# Editing a minibinder against a bacterial solute-binding protein

The surface covered by the binder in this study spanned helices, loops and strands of a bacterial solute-binding protein family 3/N-terminal domain-containing protein. It mixed charged residues, chiefly arginine and glutamate, with nonpolar ones such as leucine, methionine and alanine.

Target sequence: MIPKYKRVLALLLLCGAGIACAREPLVIGVENLHYLPLASHEKGVYRGFARELLDAFAEDLGYKVEYRPLPVPRLYATFLAGQVDFKFPDNANWKREMRAGREIHYSDPVAAYVDGTSVAPARLGAGPQAIRRLGTLGGFTPWPWLERIRAGRPSLSENTSLEALVRQAVAGRVDGVYASVAVIHYQLDHVLKRPGALVFDAALPHSRDHYHLSTLRRPEVVREFNDWMRKNRERIAALRARHGIEKGVPAP

Starting sequence of the 85-residue minibinder: MSKRLRNDAFEFALSVMRYVKSDEDFDGDYTSPKVERLVKEMFDFRAKRFKLKPGDFPEFLELVRAAPTNPNAIQDLYRFIAAQE

This is the structural model for those sequences.
């Protein structure tokens, strides 16, 4: 069996034999929103943990990358139509009905997350019935809440700005915010400068899972990404720590 | 209809409304041919999954178009989708 690094080397040697030959670029669909520490896209600049991770992979493997930021609902439709090669972040449990009948290939886990309900401290332990207005970013599905939302309580209050949403919750205009715990920490600590103004309530609906890279069309690249992650575990762990991508995520 | 199927139908209703709003050229005019095209894309995308027939599209579209004036538009679209099961 030929090791993966020898396959990459053989490809480069074949391309170099007659002319310079670039590897097919990675067209990666990404979310067009501000969601640090995971990622941000503002004024044409894509940045954060996801950018640095994917750039490092692409550089080490000799790929060019094209990031294609899209609003979350359009990102799903564009990805599932095969109009980008990859989606990051992704997870097989997200919008499962839209994925039905698709053969999607997922990487190994990149980073852990908790999507949780964060509330003002005075609301801790009040239970799901106390949440009348649940805030979320537009395009994000608060799937642990969906049965309750469908039944009419809570109502869903969407915002295009995470900062505005967090400010609404601090002001009491929504009763809780459903989002990544690490992202809420980032907003409170670095944007609002109000640490502790919202807290994750683990007794409310939440989900624990991992971020993945996904593809419909280029599973061989996902296998290279998995191999690269295995060979770079300490480097990636340091990147996760530096960005705080798992901040506030409880240990298993 | 199972809890899972009802939640899937509700998520689809949300997704349709969000797909329209996420279009970069959307100016709030739900009557435009662009909105009809976007809604048709989502309708066709999930027609088999939710047993939506071509004849269902006119009402499906009108339920989406009610969004600016109907605070229950998502619920009404969900109920329409669920009734086809």
């Amino acid at each position: 069996m030929i090791p993966k690094y020898k396959r990459v080397l053989a490809l480069l040697l074949l391309c170099g034999a007659g002319i310079a030959c670039a590897r097919e670029p990675l067209v990666i669909g990404v979310e067009n929103l501000h969601y640090l520490p995971l990622a941000s896209h503002e004024k044409g600049v894509y940045r954060g943990f996801a950018r640095e991770l994917l750039d490092a992979f692409a550089e080490d493997l000799g790929y060019k990358v094209e990031y294609r930021p899209l609003p979350v609902p359009r990102l799903y439709a564009t990805f599932l139509a095969g109009q980008v090669d990859f989606k990051f972040p992704d997870n097989a449990n997200w919008k499962r009905e839209m994925r039905a009948g698709r053969e999607i290939h997922y990487s190994d886990p990149v980073a852990a997350y908790v999507d949780g309900t964060s509330v003002a401290p005075a609301r801790l332990g009040a239970g799901p019935q106390a949440i009348r207005r649940l805030g979320t970013l537009g395009g994000f599905t608060p799937w642990p809440w969906l049965e309750r939302i469908r039944a009419g309580r809570p109502s869903l209050s969407e915002n295009t700005s995470l900062e505005a949403l967090v400010r609404q919750a601090v002001a009491g205009r929504v009763d809780g915010v459903y989002a990544s715990v690490a992202v809420i920490h980032y907003q409170l600590d670095h944007v609002l400068k109000r640490p502790g103004a919202l807290v994750f309530d683990a007794a409310l609906p939440h989900s624990r899972d991992h971020y993945h890279l996904s593809t419909l069309r280029r599973p061989e690249v996902v296998r290279e990404f998995n191999d690269w992650m295995r060979k770079n575990r300490e480097r990636i762990a340091a990147l996760r720590a530096r960005h705080g991508i798992e901040k506030g995520v409880p240990a298993p | 209809m199972s809890k899972r199927l009802r939640n899937d139908a509700f998520e689809f209703a949300l997704s349709v409304m969000r797909y329209v709003k996420s279009d970069e050229d959307f100016d709030g005019d739900y009557t435009s041919p662009k909105v009809e095209r976007l809604v048709k894309e989502m309708f066709d995308f999930r027609a088999k999954r939710f047993k939506l027939k071509p004849g269902d599209f006119p009402e499906f579209l009108e339920l989406v178009r009610a969004a600016p004036t109907n605070p229950n538009a998502i619920q009404d679209l969900y109920r329409f989708i669920a009734a086809q099961e």

All structures and binding outcomes described here were computed by a predictive model, not measured. Each mutant was made from the current lead, the best design up to that point, and compared with it. The first lead was the starting design, which could not be placed reliably on the target.

## Y to E at position 78

Changing Y to E at position 78, in binder helix 4, was predicted to weaken binding. An aromatic ring gave way to a negative charge, but neither design had a dependable pose, so contacts could not explain the result.

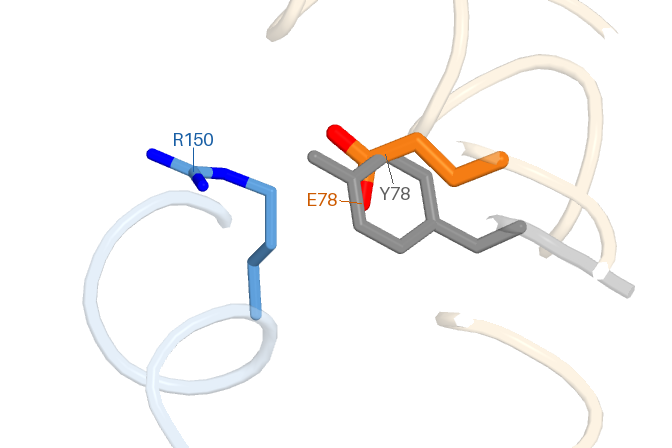
Y to E at position 78 near target R150, with the old side chain in gray, the new one in orange and target residues in blue. These views use one predicted model apiece and draw its polar contacts as dashes; the description keeps to bonds found in a majority of the models.

## D to L at position 23 and Q to M at position 75

The mutant combining D to L at position 23, in a loop, with Q to M at position 75, in helix 4, was inferior by the score. Both edits replaced polar side chains with nonpolar ones. The binder's placement remained uncertain, and neither edit could be blamed individually.

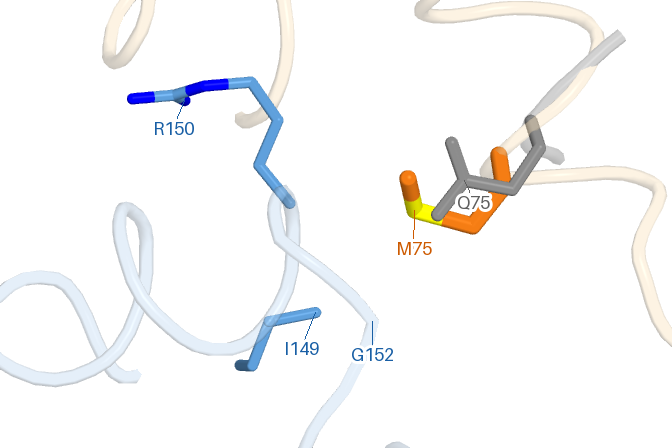
Q to M at position 75, with target I149, R150 and G152.

## Y to K at position 78

With Y to K at position 78, predicted binding was weaker. A positive charge thus failed to improve on tyrosine, as a negative one had, again without a reliable interface to interpret.

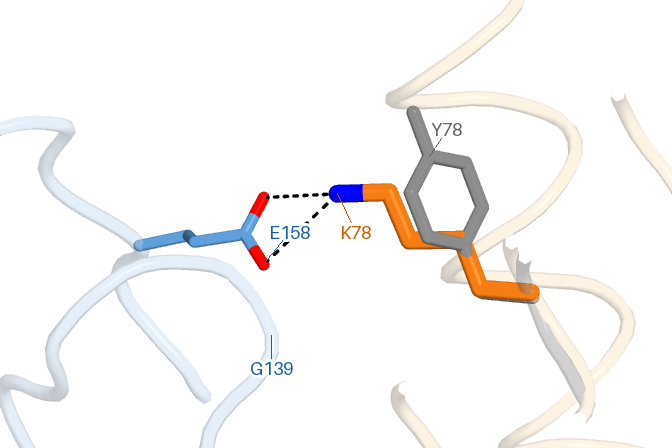
Y to K at position 78 near target G139 and E158, with the old binder superimposed on the new pose.

## R to Y at position 46

The edit R to Y at position 46, in helix 2, was computed to be favorable, and this mutant became the current lead. The binder now adopted a well-defined pose, with Y46 resting against target E97 and M98. The ring plausibly offered methionine and the carbon chain of glutamate a better packing surface than flexible, charged arginine had.

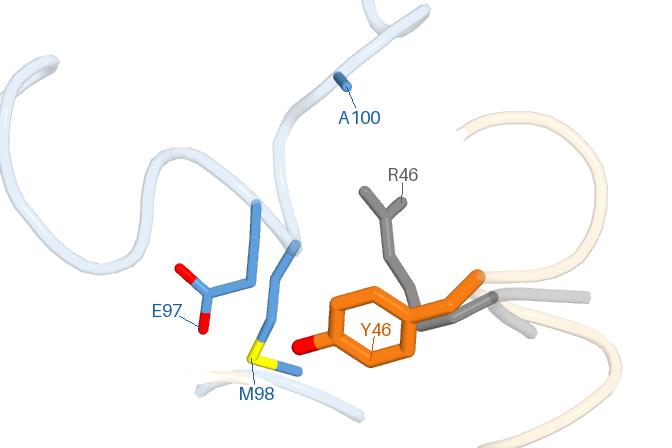
R to Y at position 46, with target E97, M98 and A100.

## E to P at position 11

Changing E to P at position 11, in helix 1, was predicted to be severely damaging. Binder E11 had formed a salt bridge with target K95 and a hydrogen bond to T141, while lying against W143 and the like-charged E97. The mutant had no reliable pose. Proline could supply neither polar interaction and, lacking a backbone NH, probably disturbed the helix too.

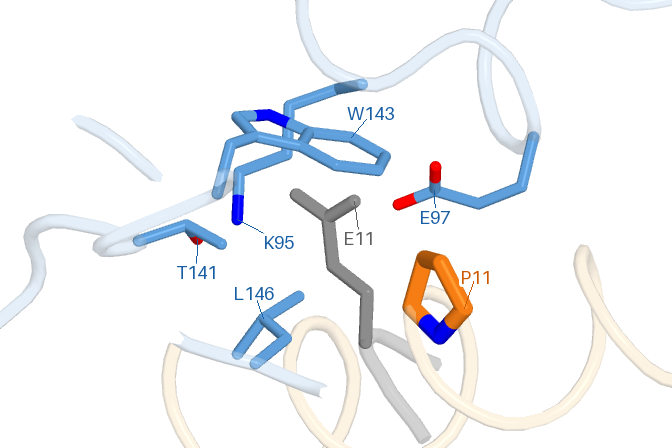
E to P at position 11, with target K95, E97, T141, W143 and L146.

## Y to F at position 78

Predicted binding was weaker after Y to F at position 78. Both rings lay against target R150, but binder N7 lost its hydrogen bond to that residue, and binder Y19 replaced R18 against target P73. Removing the hydroxyl may have shifted the binder's seating.

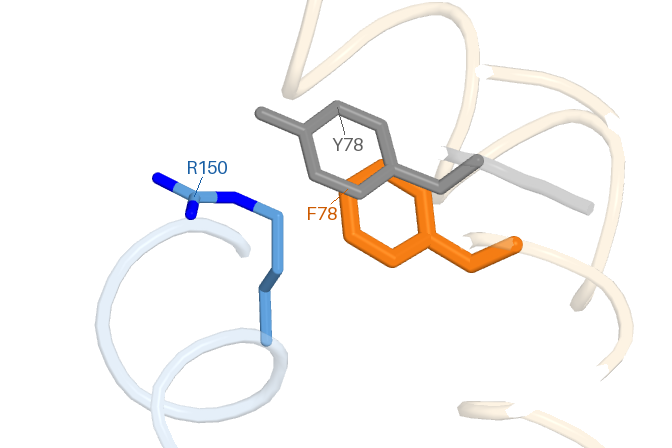
Y to F at position 78, with target R150.

## Y to E at position 46

The edit Y to E at position 46 was computed to be unfavorable. With the ring that had covered target E97 and M98 removed, the pose became uncertain. Glutamate probably packed poorly on M98 and may have been repelled by E97.

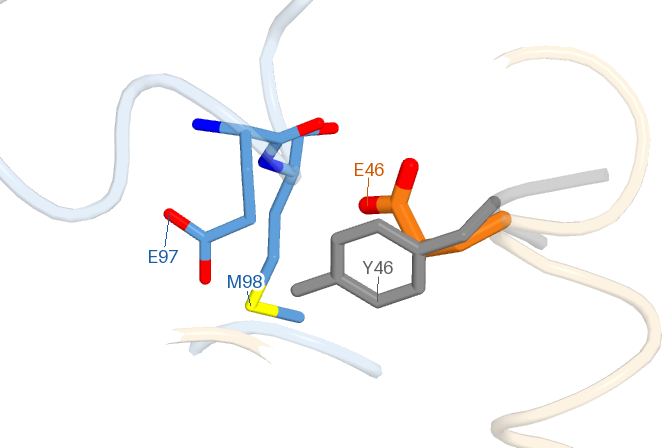
Y to E at position 46, with target E97 and M98.

## Y to I at position 78

Changing Y to I at position 78 was predicted to weaken binding greatly. Tyrosine had leaned on target R150, whereas the mutant could not be positioned with confidence. A β-branched side chain may have suited this helical site poorly, although the contacts did not explain so large a loss.

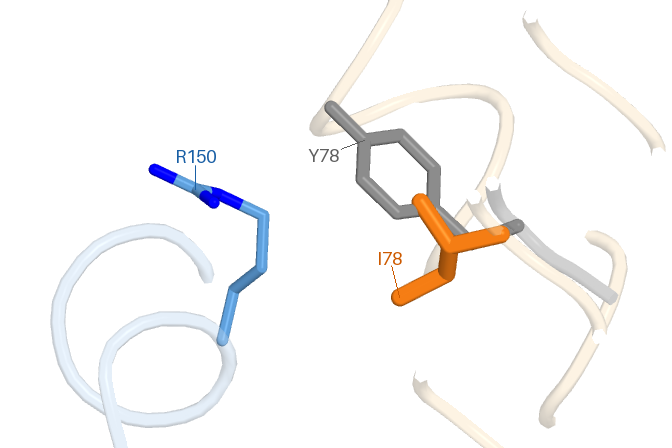
Y to I at position 78, with target R150.

## R to Y at position 6 and Y to L at position 46

Together, R to Y at position 6 and Y to L at position 46 were predicted to be damaging. In helix 1, Y6 kept contact with target R150 while removing a like-charge pairing. Binder L46 reached target M98 but no longer E97. Elsewhere, binder L14 met target L156, and binder Y19 lost its backbone hydrogen bond to target R74. Leucine's smaller reach may have mattered, but the edits were not tested separately.

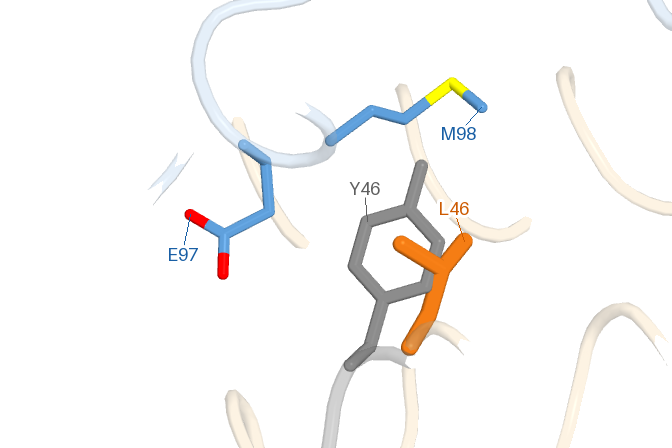
Y to L at position 46, with target E97 and M98.

## F to T at position 10 and Y to E at position 19

The mutant carrying F to T at position 10 and Y to E at position 19, both in helix 1, was inferior by the score. Binder F10 had nestled against target L146, I149 and R150, while binder Y19 had contacted target R74 and A77 and hydrogen-bonded to R74. No dependable pose remained, suggesting that at least one ring helped seat the helix.

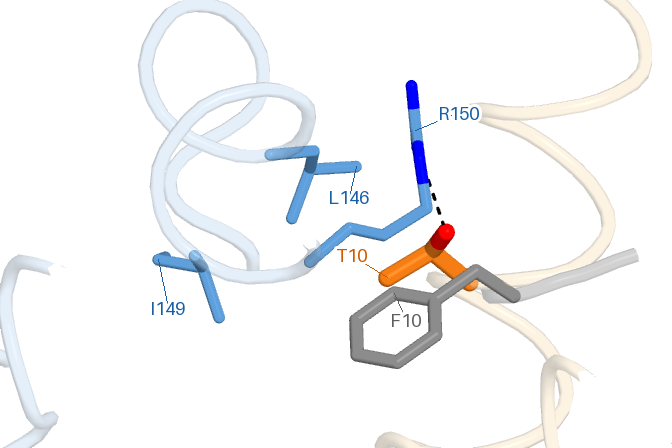
F to T at position 10, with target L146, I149 and R150.

## R to E at position 49

Reversing a charge in helix 2, R to E at position 49, made predicted binding weaker. Binder R49 had only grazed target E97 and A100, yet the mutant's placement was unreliable. Repulsion between the new glutamate and E97 was a plausible cause.

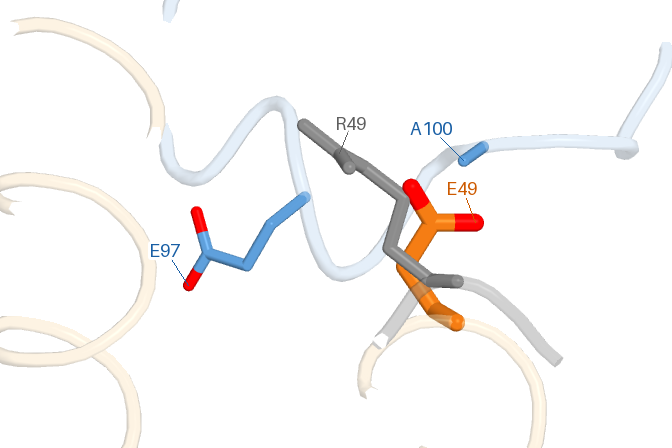
R to E at position 49, with target E97 and A100.

## R to K at position 6

The edit R to K at position 6 was predicted to be advantageous and joined Y46 in the current lead. Like arginine, lysine lay against target R150 despite their shared charge. Binder D8 gained contact with target E97, while the backbone hydrogen bond between binder Y19 and target R74 disappeared. These changes gave no clear reason for the gain.

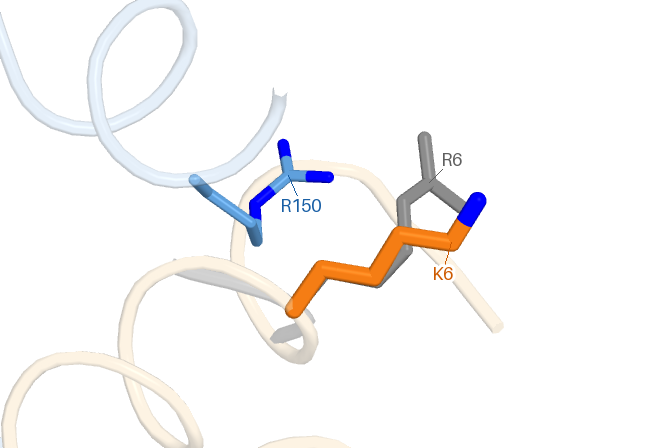
R to K at position 6, with target R150.

## F to Y at position 10 and Y to N at position 78

Pairing F to Y at position 10 with Y to N at position 78 was predicted to be tolerated, with essentially no change, so the current lead was kept. Binder Y10 preserved the packing against target L146, I149 and R150, whereas N78 scarcely reached R150. Binder N7 gained packing and a hydrogen bond at target E147, binder L14 met target L156, and binder E11 lost its hydrogen bond to target T141. Gains and losses may have cancelled.

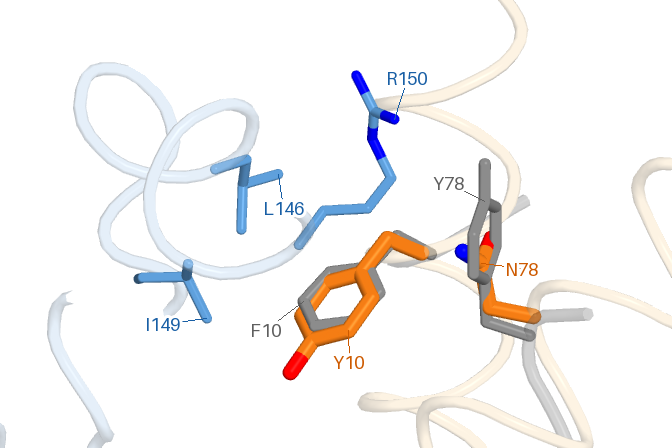
F to Y at position 10 and Y to N at position 78, with target L146, I149 and R150.

## L to D at position 38

Changing L to D at position 38, in helix 2, was predicted to strengthen binding and was carried forward. Leucine had merely brushed target R74, but aspartate formed a salt bridge with it. Binder S22 and Y19 also gained hydrogen bonds to R74, the latter a backbone bond, and binder R18 moved from target P73 to E158. The complementary charge probably helped organize a polar network around R74.

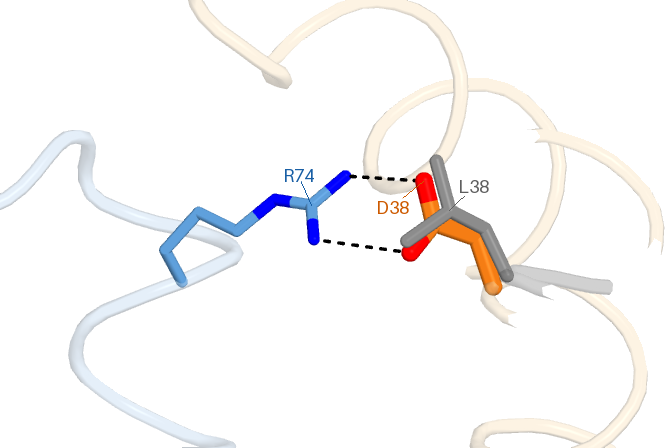
L to D at position 38, with target R74.

## R to F at position 49 and Q to R at position 84

The mutant with R to F at position 49 and Q to R at position 84 was superior by the score, and both edits were retained. Binder F49 lay against target E97 and A100, as R49 had in the preceding lead. Position 84, in helix 4, made no consistent target contact before or after.

Binder E11 gained a salt bridge with target K95, and binder R18 moved away from that like charge. However, binder E11 lost its hydrogen bond to target T141, binder D23 lost its salt bridge with target R74, and binder K48 approached the positive target R102. The ring may have packed better, but neither edit could be credited alone.

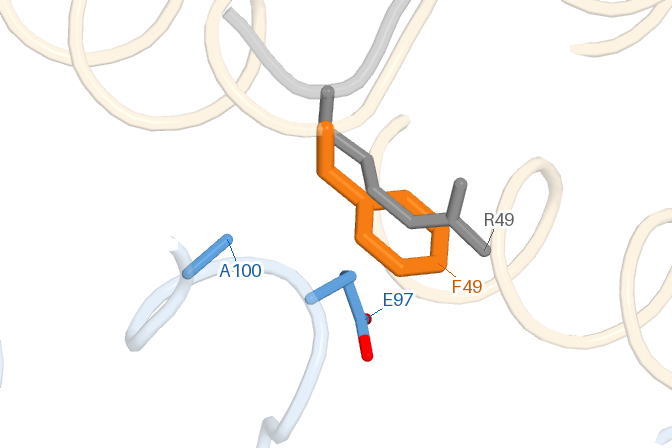
R to F at position 49, with target E97 and A100.

## The final design and what the target favors

This last mutant was the best overall, with a confidently modelled interface and far stronger predicted binding than the start. Its new residues were K6, D38, Y46, F49 and R84.

Final sequence: MSKRLKNDAFEFALSVMRYVKSDEDFDGDYTSPKVERDVKEMFDFYAKFFKLKPGDFPEFLELVRAAPTNPNAIQDLYRFIAARE

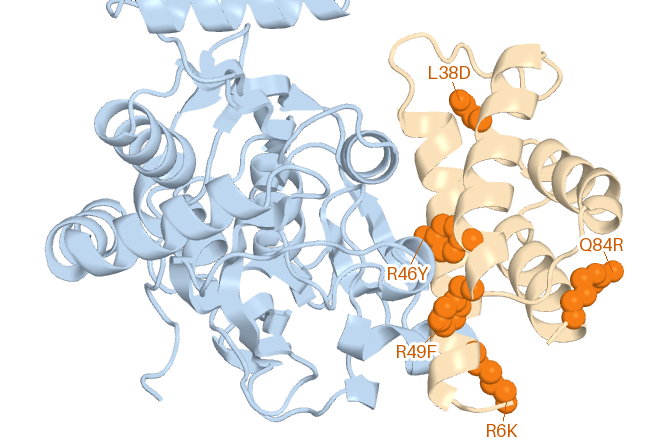
The whole final complex, with the target in pale blue, the binder in pale orange and side chains that differ from the start as orange spheres.

In binder helix 1, the predictions favored glutamate at position 11 beside target K95, and lysine over arginine at position 6. The better designs also kept aromatic rings at position 10, against target L146, I149 and R150, and position 19, against target R74 and A77.

In helix 2, they favored aspartate at position 38 for target R74 and tyrosine at position 46 for target E97 and M98. Phenylalanine at position 49 was favored in combination with arginine at position 84. In helix 4, tyrosine at position 78, against target R150, outperformed every single replacement tried, although asparagine was tolerated alongside binder Y10.

The predictions argued against proline at position 11, glutamate at positions 46 or 49 near target E97, and removing the rings at positions 10 and 19 together.